Q: The target is a bacterial cupin domain-containing protein: MSEAVFFPDSALELEEIEPGKVSRKIRAHGGGLMAVEVFFKAGAIGYEHRHVHEQVCYCLEGEFVFTVEGESTTLRAGDSVFIKSSVLHGATCVVEGRLLDIFTPQREDFLKA

The starting antibody Fv, numbered sequentially along each chain, is: VH: QVQLVQSGAEVKKPGASVKVSCKASGYTFTLYLMNWMRQAPGQGLEWMGWIAYLGLRITYADKFQGRVTFTLDTSISTAYMELSRLRSDDTAVYYCAREGNLGGKNVLDYWGQGTLVTVSS VL: DVVMTQSPLSLPVTLGQPASISCRSSQSLVDKQGGSALHWYLQKPGQSPQLLIYLVSRRYSGVPDRFSGSGSGTDFTLKISRVEAEDVGVYYCMQLNRSPATFGQGTKLEIK

A model of the two together, with the target as the first chain:
């Protein structure tokens, strides 16, 4: 059935992932897609993990050292990275900023019951 | 309720192959990695690798590379592990386990009941 | 490979008494957030392993609070404040983040 299609910012919940360092906001989701904005303080770390979901990470603001399968690169505003299903990846925030993470399928584990 | 149900015990001769099944229920099968382990009699647990549906990603432990094959049948939510050119030291209980995410980290949260494979001449 | 070493390997305990199991890793398990991804499993007689403690100290759903975990880096401990008959089995520490995933040798807890 049709879910919400409009996700005004004022209605979105900011969830702390690591107090004072990392938080996230589910920008939109529906069907096979989820877009999540993640906010990082300088020095904060997106810890290395893996998941079956394919992911595009787009840097909205700041500077991040992004590691995928042991190879690192720096992302700045406008840069992106594609993460294959089930590969290890992580990020270190060098300059405070924001990443937009797009997942397919949806990260059902981010949705509250 | 998440449940992993494995196929029954097998007796094989050296040089044969065995294929163990692991049927999943109670969760979205394609959204979690499936790991395989084994446990020789009186011994500890040994990791064999994992398989993920999306992107057809597979990792085999080096020890089993070239002898083990993981496959999935998503139509029946079933994972398979096939081990070829069996030797007597392959006698073990084989386990499947789902790789979940707890506290932002990967963990094997649900295990199958185990499948005893006995290799004897 | 990360080698996980448990001690003791055999642990006879009187009912109602505390028990303690050590796990040491050959390499630090500390991640960038300062935490360690070290997990504990219990394999009861005739059963498959079941998750007991994850991320060093977090109890899995349904695990009694008499179980606790602690440690960091390379040294980890599982404690049972008062052993009950249902606690009999083999305890394994485990890490999944460093390929290959590895388990400790197991500690067999028995009631004496």
């Amino acid at each position: 059935m049709s879910e919400a299609v409009f996700f005004p910012d004022s209605a979105l919940e900011l969830e702390e992932i690591e107090p004072g360092k990392v938080s996230r906001k589910i920008r939109a989701h529906g069907g096979g897609l989820m877009a999540v904005e993640v906010f990082f303080k300088a020095g904060a770390i997106g810890y290395e993990h893996r998941h079956v979901h394919e992911q595009v990470c787009y840097c909205l603001e700041g500077e991040f050292v992004f590691t995928v399968e042991g190879e690192s690169t720096t992302l700045r505003a406008g840069d992106s990275v594609f993460i294959k299903s089930s590969v290890l990846h992580g990020a270190t925030c060098v300059v405070e900023g924001r990443l937009l993470d797009i997942f397919t399928p949806q990260r059902e584990d981010f949705l509250k019951a | 309720q998440v449940q992993l149900v494995q196929s029954g015990a097998e007796v094989k001769k050296p040089g044969a192959s065995v294929k163990v099944s692991c049927k999943a229920s109670g969760y979205t099968f394609t959204l979690y990695l499936m790991n395989w382990m084994r446990q020789a009699p009186g011994q500890g647990l040994e990791w064999m690798g994992w398989i993920a549906y999306l992107g057809l990603r597979i990792t085999y432990a080096d020890k089993f590379q070239g002898r083990v094959t993981f496959t999935l049948d998503t139509s029946i939510s079933t994972a398979y592990m096939e081990l070829s050119r069996l030797r007597s030291d392959d006698t073990a209980v084989y386990y499947c386990a789902r790789e979940g995410n707890l506290g932002g980290k990967n963990v094997l949260d649900y295990w199958g009941q185990g499948t005893l494979v006995t290799v004897s001449s | 490979d990360v080698v996980m070493t448990q001690s003791p390997l055999s642990l006879p305990v009187t009912l109602g008494q505390p028990a303690s199991i050590s796990c040491r890793s050959s390499q630090s398990l500390v991640d960038k957030q300062g935490g360690s991804a070290l997990h504990w499993y219990l394999q009861k007689p005739g059963q498959s392993p079941q998750l007991l403690i994850y991320l060093v100290s977090r109890r899995y759903s349904g695990v009694p609070d008499r179980f606790s975990g602690s440690g960091s880096g390379t040294d980890f401990t599982l404690k049972i404040s008062r052993v009950e008959a249902e606690d009999v089995g083999v305890y394994y520490c485990m890490q999944l983040n460093r390929s290959p995933a590895t388990f400790g040798q197991g500690t067999k807890l028995e009631i004496k």

A: All structures and outcomes here are computed predictions, not binding measurements.

Q: What does VL Q33M do? This CDR-L1 glutamine rests against target Y47.

A: It performs about as well in silico as the start, which remains the reference, the best design so far. Methionine keeps Y47 and adds target I45, G90, A91 and T92, while VH K105 settles against Y47. The extra contacts bring no clear benefit.

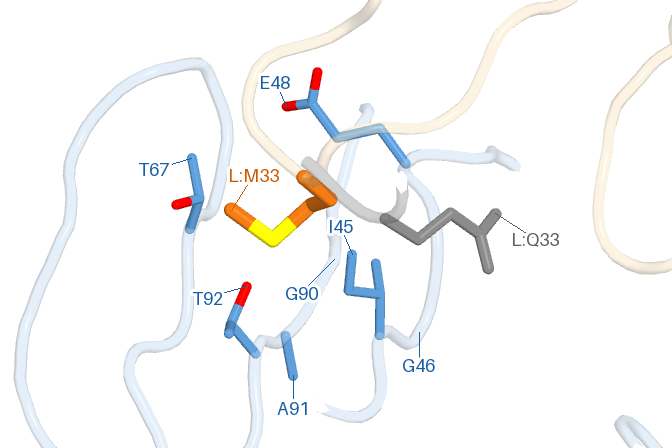
VL Q33M near target I45, G90, A91 and T92, with the old binder overlaid on the new pose, the old side chain gray, the new orange and target residues blue. These views use one predicted model apiece and draw its polar contacts as dashes; the description keeps to bonds found in a majority of the models.

Q: And VL L96K, where the CDR-L3 leucine grazes target R50?

A: That design underperforms in silico. Its pose is too uncertain to interpret, though a lysine near R50 could bring charge repulsion.

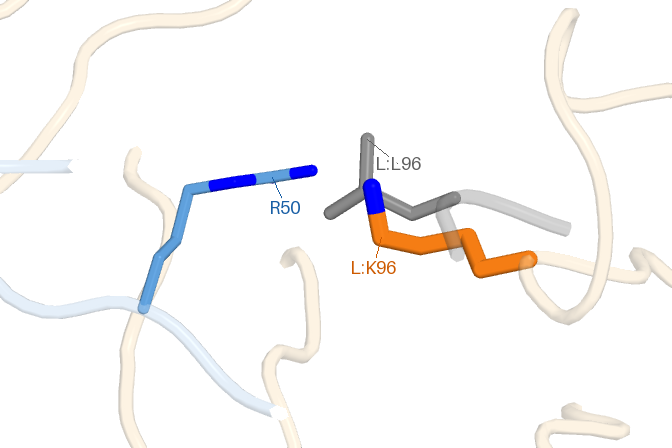
VL L96K beside target R50.

Q: VH K105, in CDR-H3, only brushes target Y47 and E48. What about K105V?

A: It outperforms the reference by a wide margin in silico and replaces it. Valine lies against target Y47, as VL L55 now does, while VH R57 loses target S86. A compact hydrophobic group probably suits the tyrosine ring better than a long, charged one.

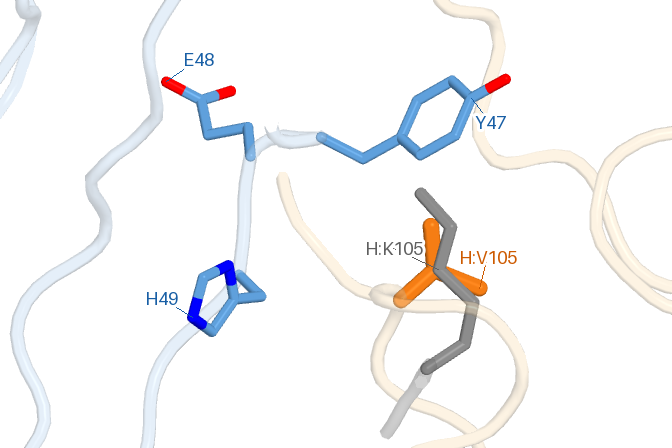
VH K105V with target Y47, E48 and H49.

Q: How does VL G35V fare? This CDR-L1 glycine has marginal contact with target Y47.

A: The design outperforms in silico and becomes the reference, carrying both valines. VL V35 meets target Y47, and VH G104 gains a backbone hydrogen bond to target H49. The added side chain likely extends the nonpolar surroundings of the ring.

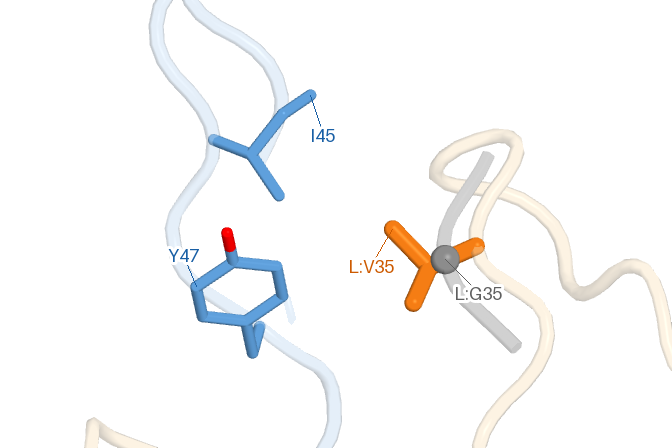
VL G35V with target I45 and Y47.

Q: VH E99, in CDR-H3, forms a salt bridge with target R50. What happens with E99G?

A: In silico it underperforms severely, and no reliable pose emerges. Glycine has no carboxylate to pair with the arginine, which suggests that the salt bridge anchors the interface.

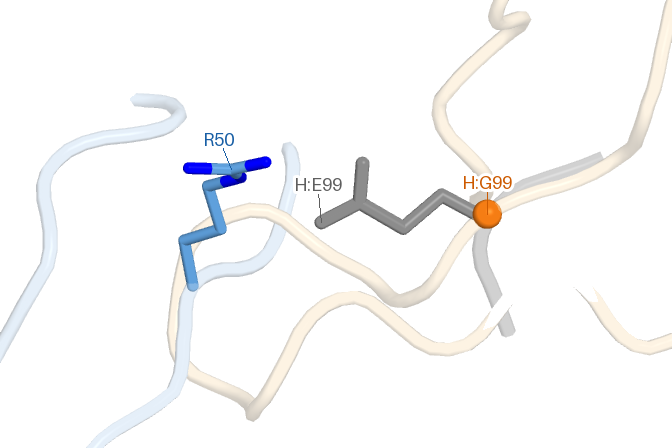
VH E99G near target R50, with the variant overlaid on the earlier design's pose.

Q: What about VH V105A, shortening the valine that rests on target Y47?

A: Alanine underperforms in silico, so valine stays. The smaller residue only skims target Y47, E48 and H49. Together with the lysine result, this suggests that the site needs nonpolar bulk as well as compactness.

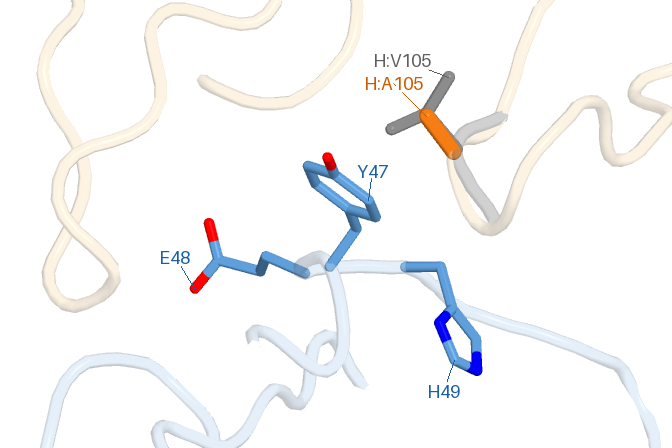
VH V105A with target Y47, E48 and H49.

Q: VH L31, in CDR-H1, lies against target H53, P105 and E108. What does L31G do?

A: The design is roughly level in silico, and the reference keeps leucine. Glycine makes only faint contact with target V52 and H53, so the leucine's contacts seem to contribute little.

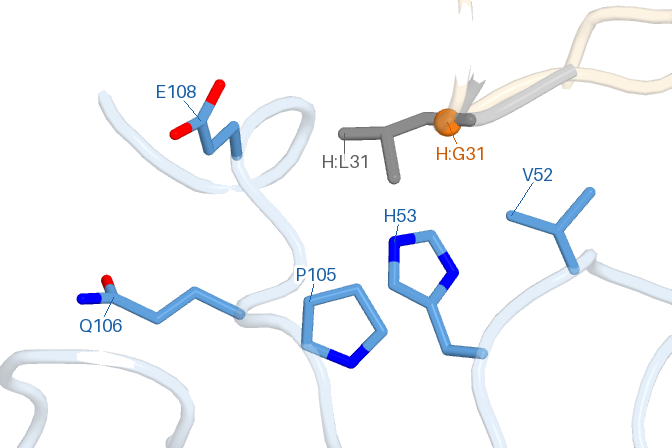
VH L31G with target V52, H53, P105 and E108.

Q: In the reference, VL Q33 now contacts target I45, G90 and A91 and hydrogen-bonds to T67 and T92. How does Q33F compare?

A: It underperforms in silico. The ring touches all those residues and target E48, but cannot make the hydrogen bonds. Although VH L54 gains target E54, VH G104 loses its bond to target H49, and VL D31 and K32 lose target E48 and T67, respectively. A rigid ring against these strands may displace its neighbours.

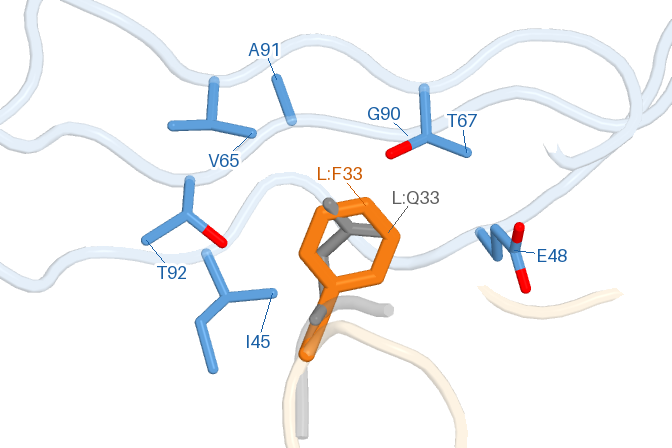
VL Q33F with target I45, E48, T67, G90, A91 and T92.

Q: And VH L54I? This CDR-H2 leucine touches target V52 and S85, with a backbone hydrogen bond to S85.

A: Little changes in silico, and the reference stands. Isoleucine keeps V52 and the backbone bond while trading its packing against S85 for target P105. VH L31 also reaches V52. Either aliphatic shape appears acceptable.

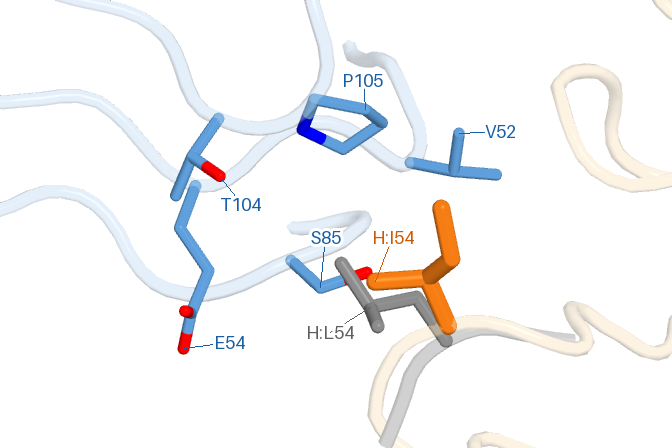
VH L54I with target V52, S85 and P105.

Q: What about VL Q33D, replacing the glutamine that bonds to target T67 and T92?

A: This design falls far short, underperforming heavily in silico. Aspartate retains target I45 and the T92 bond but loses T67, G90 and A91, and the bond from VH G104 to target H49 disappears. Shorter reach probably hurts, perhaps compounded by a negative charge near target E48.

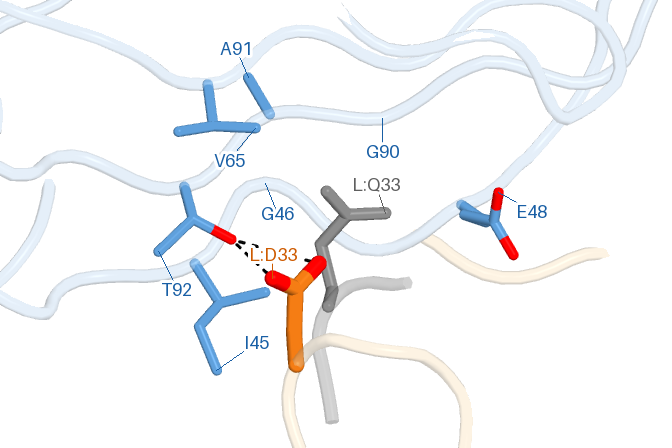
VL Q33D with target I45, E48, G90, A91 and T92.

Q: How about VL L96G, removing the side chain that grazes target R50?

A: Glycine underperforms in silico and has no consistent target contact. VH L31, R57 and N101 gain contacts with target V52, S86 and H49, respectively. Meanwhile VL D31 loses target E48, and target T67 loses its contact with VL K32 and its bond to VL Q33. Since lysine also does worse, leucine may help position the surrounding loops, a role its direct contact does not reveal.

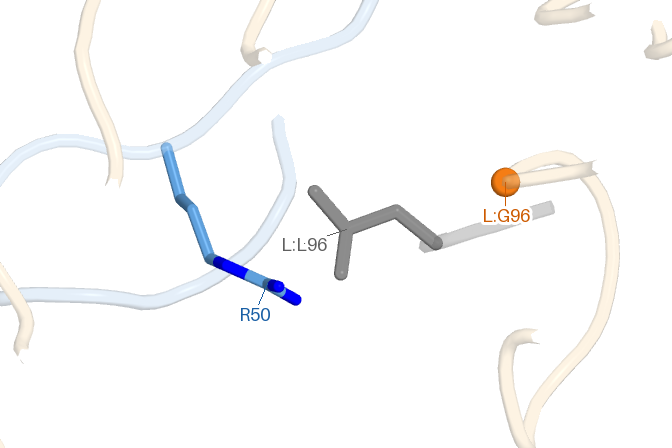
VL L96G beside target R50.

Q: VL Q33N shortens the amide side chain that reaches target T67 and T92. What is the result?

A: In silico, it underperforms the reference. Like aspartate, asparagine holds target I45 and T92 but loses T67, G90 and A91. Length with flexibility seems to matter, consistent with methionine being tolerated in the starting design. Aspartate's larger penalty may reflect its charge.

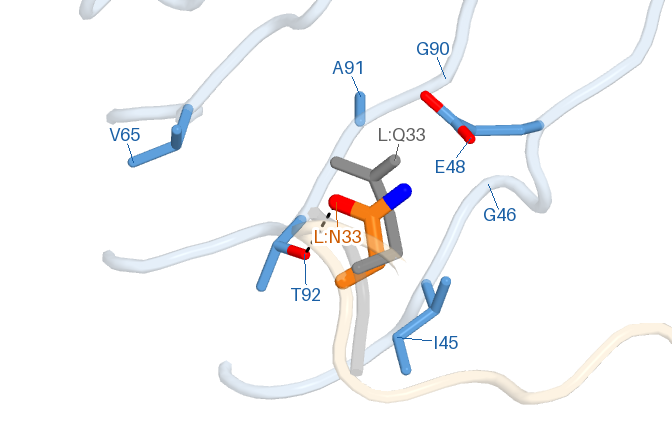
VL Q33N with target I45, G90, A91 and T92.

Q: VH G55, in CDR-H2, makes no lasting target contact. What does G55R do?

A: Arginine outperforms glycine in silico, making this design the reference. It lies along target E54 and forms a salt bridge with it. VH L54 also gains E54, though it loses its backbone bond to target S85. The new charge pair plausibly outweighs that loss.

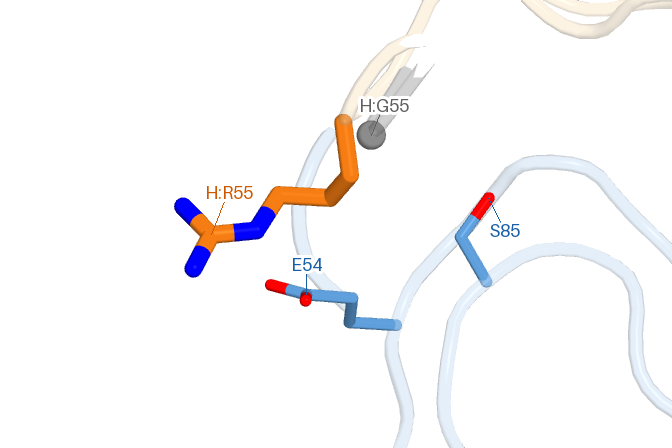
VH G55R with target E54 and S85.

Q: And VH N106S? This CDR-H3 asparagine contacts target H49 and R50 and hydrogen-bonds to the R50 backbone.

A: The two designs are about even in silico, so asparagine stays. Serine preserves the H49 contact and the backbone bond, which may be all this position needs. VH E99 adds packing against target R50, and VL R58 gains target Y47 and a salt bridge to target E18, without evident benefit.

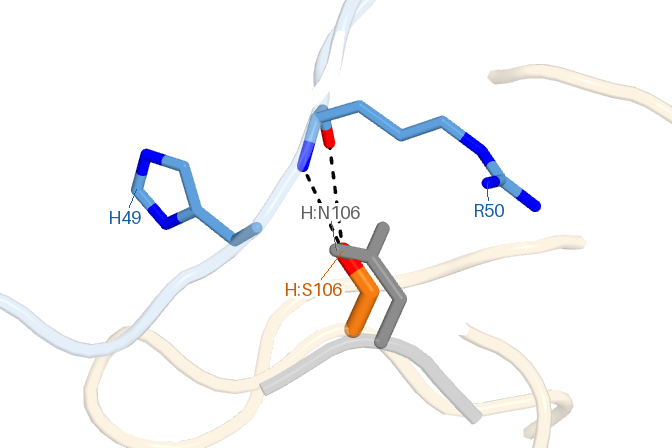
VH N106S with target H49 and R50.

Q: VH A52, in CDR-H2, lightly touches target V52 and S86. How does A52Q fare?

A: The substitution underperforms in silico and is not kept. Glutamine presses against both residues and hydrogen-bonds to target S85 and S86, while VL V35 gains target I45. However, VH L33 loses target H51 and VH L54 loses S85. Crowding is possible, but the contacts alone do not explain the result.

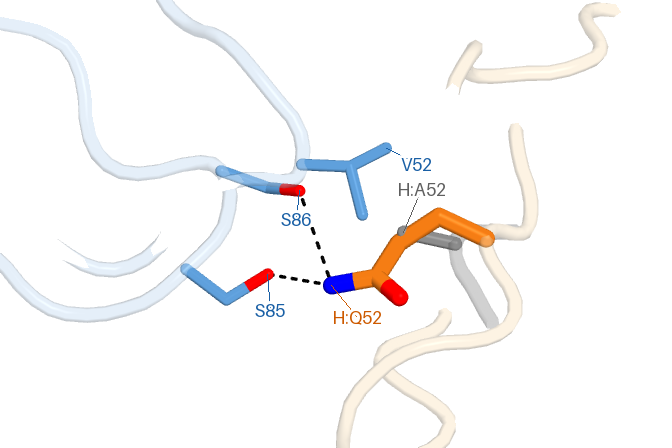
VH A52Q with target V52, S85 and S86.

Q: Which design is best overall?

A: The one combining VH K105V, VL G35V and VH G55R. It far outperforms the start in silico and has a confidently predicted interface. Its sequence is: VH: QVQLVQSGAEVKKPGASVKVSCKASGYTFTLYLMNWMRQAPGQGLEWMGWIAYLRLRITYADKFQGRVTFTLDTSISTAYMELSRLRSDDTAVYYCAREGNLGGVNVLDYWGQGTLVTVSS VL: DVVMTQSPLSLPVTLGQPASISCRSSQSLVDKQGVSALHWYLQKPGQSPQLLIYLVSRRYSGVPDRFSGSGSGTDFTLKISRVEAEDVGVYYCMQLNRSPATFGQGTKLEIK

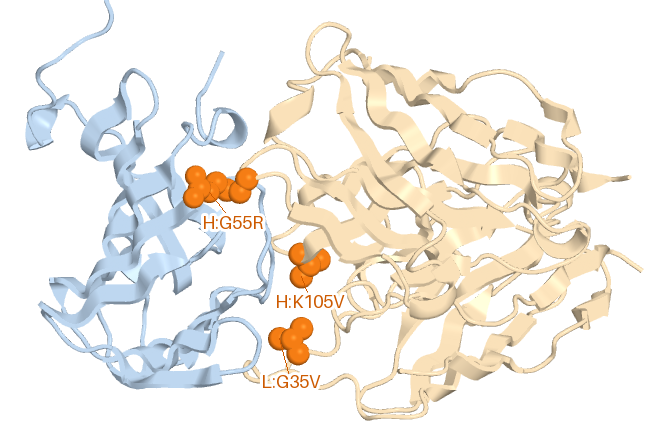
The whole final complex, with the target pale blue, the binder pale orange and the side chains that differ from the start as orange spheres.

Q: What does this target want from a binder?

A: The predictions favor compact hydrophobic side chains around target Y47, with valines at VH 105 and VL 35 alongside VL L55. They also favor complementary charges: VH E99 for target R50, and VH R55 for target E54. VL 33 does best with a long, flexible, neutral side chain such as glutamine against the strands bearing target I45 and T92, and VL 96 prefers leucine to lysine or glycine. VH L33 and W50 cover target R50 and S86, although no substitution tests them.

There is predicted latitude for glycine at VH 31, isoleucine at VH 54 and serine at VH 106. The predictions argue against removing the VH E99 side chain, using lysine or alanine at VH 105, enlarging VH A52 to glutamine, or giving VL 33 an aromatic ring or a shorter side chain, especially an acidic one.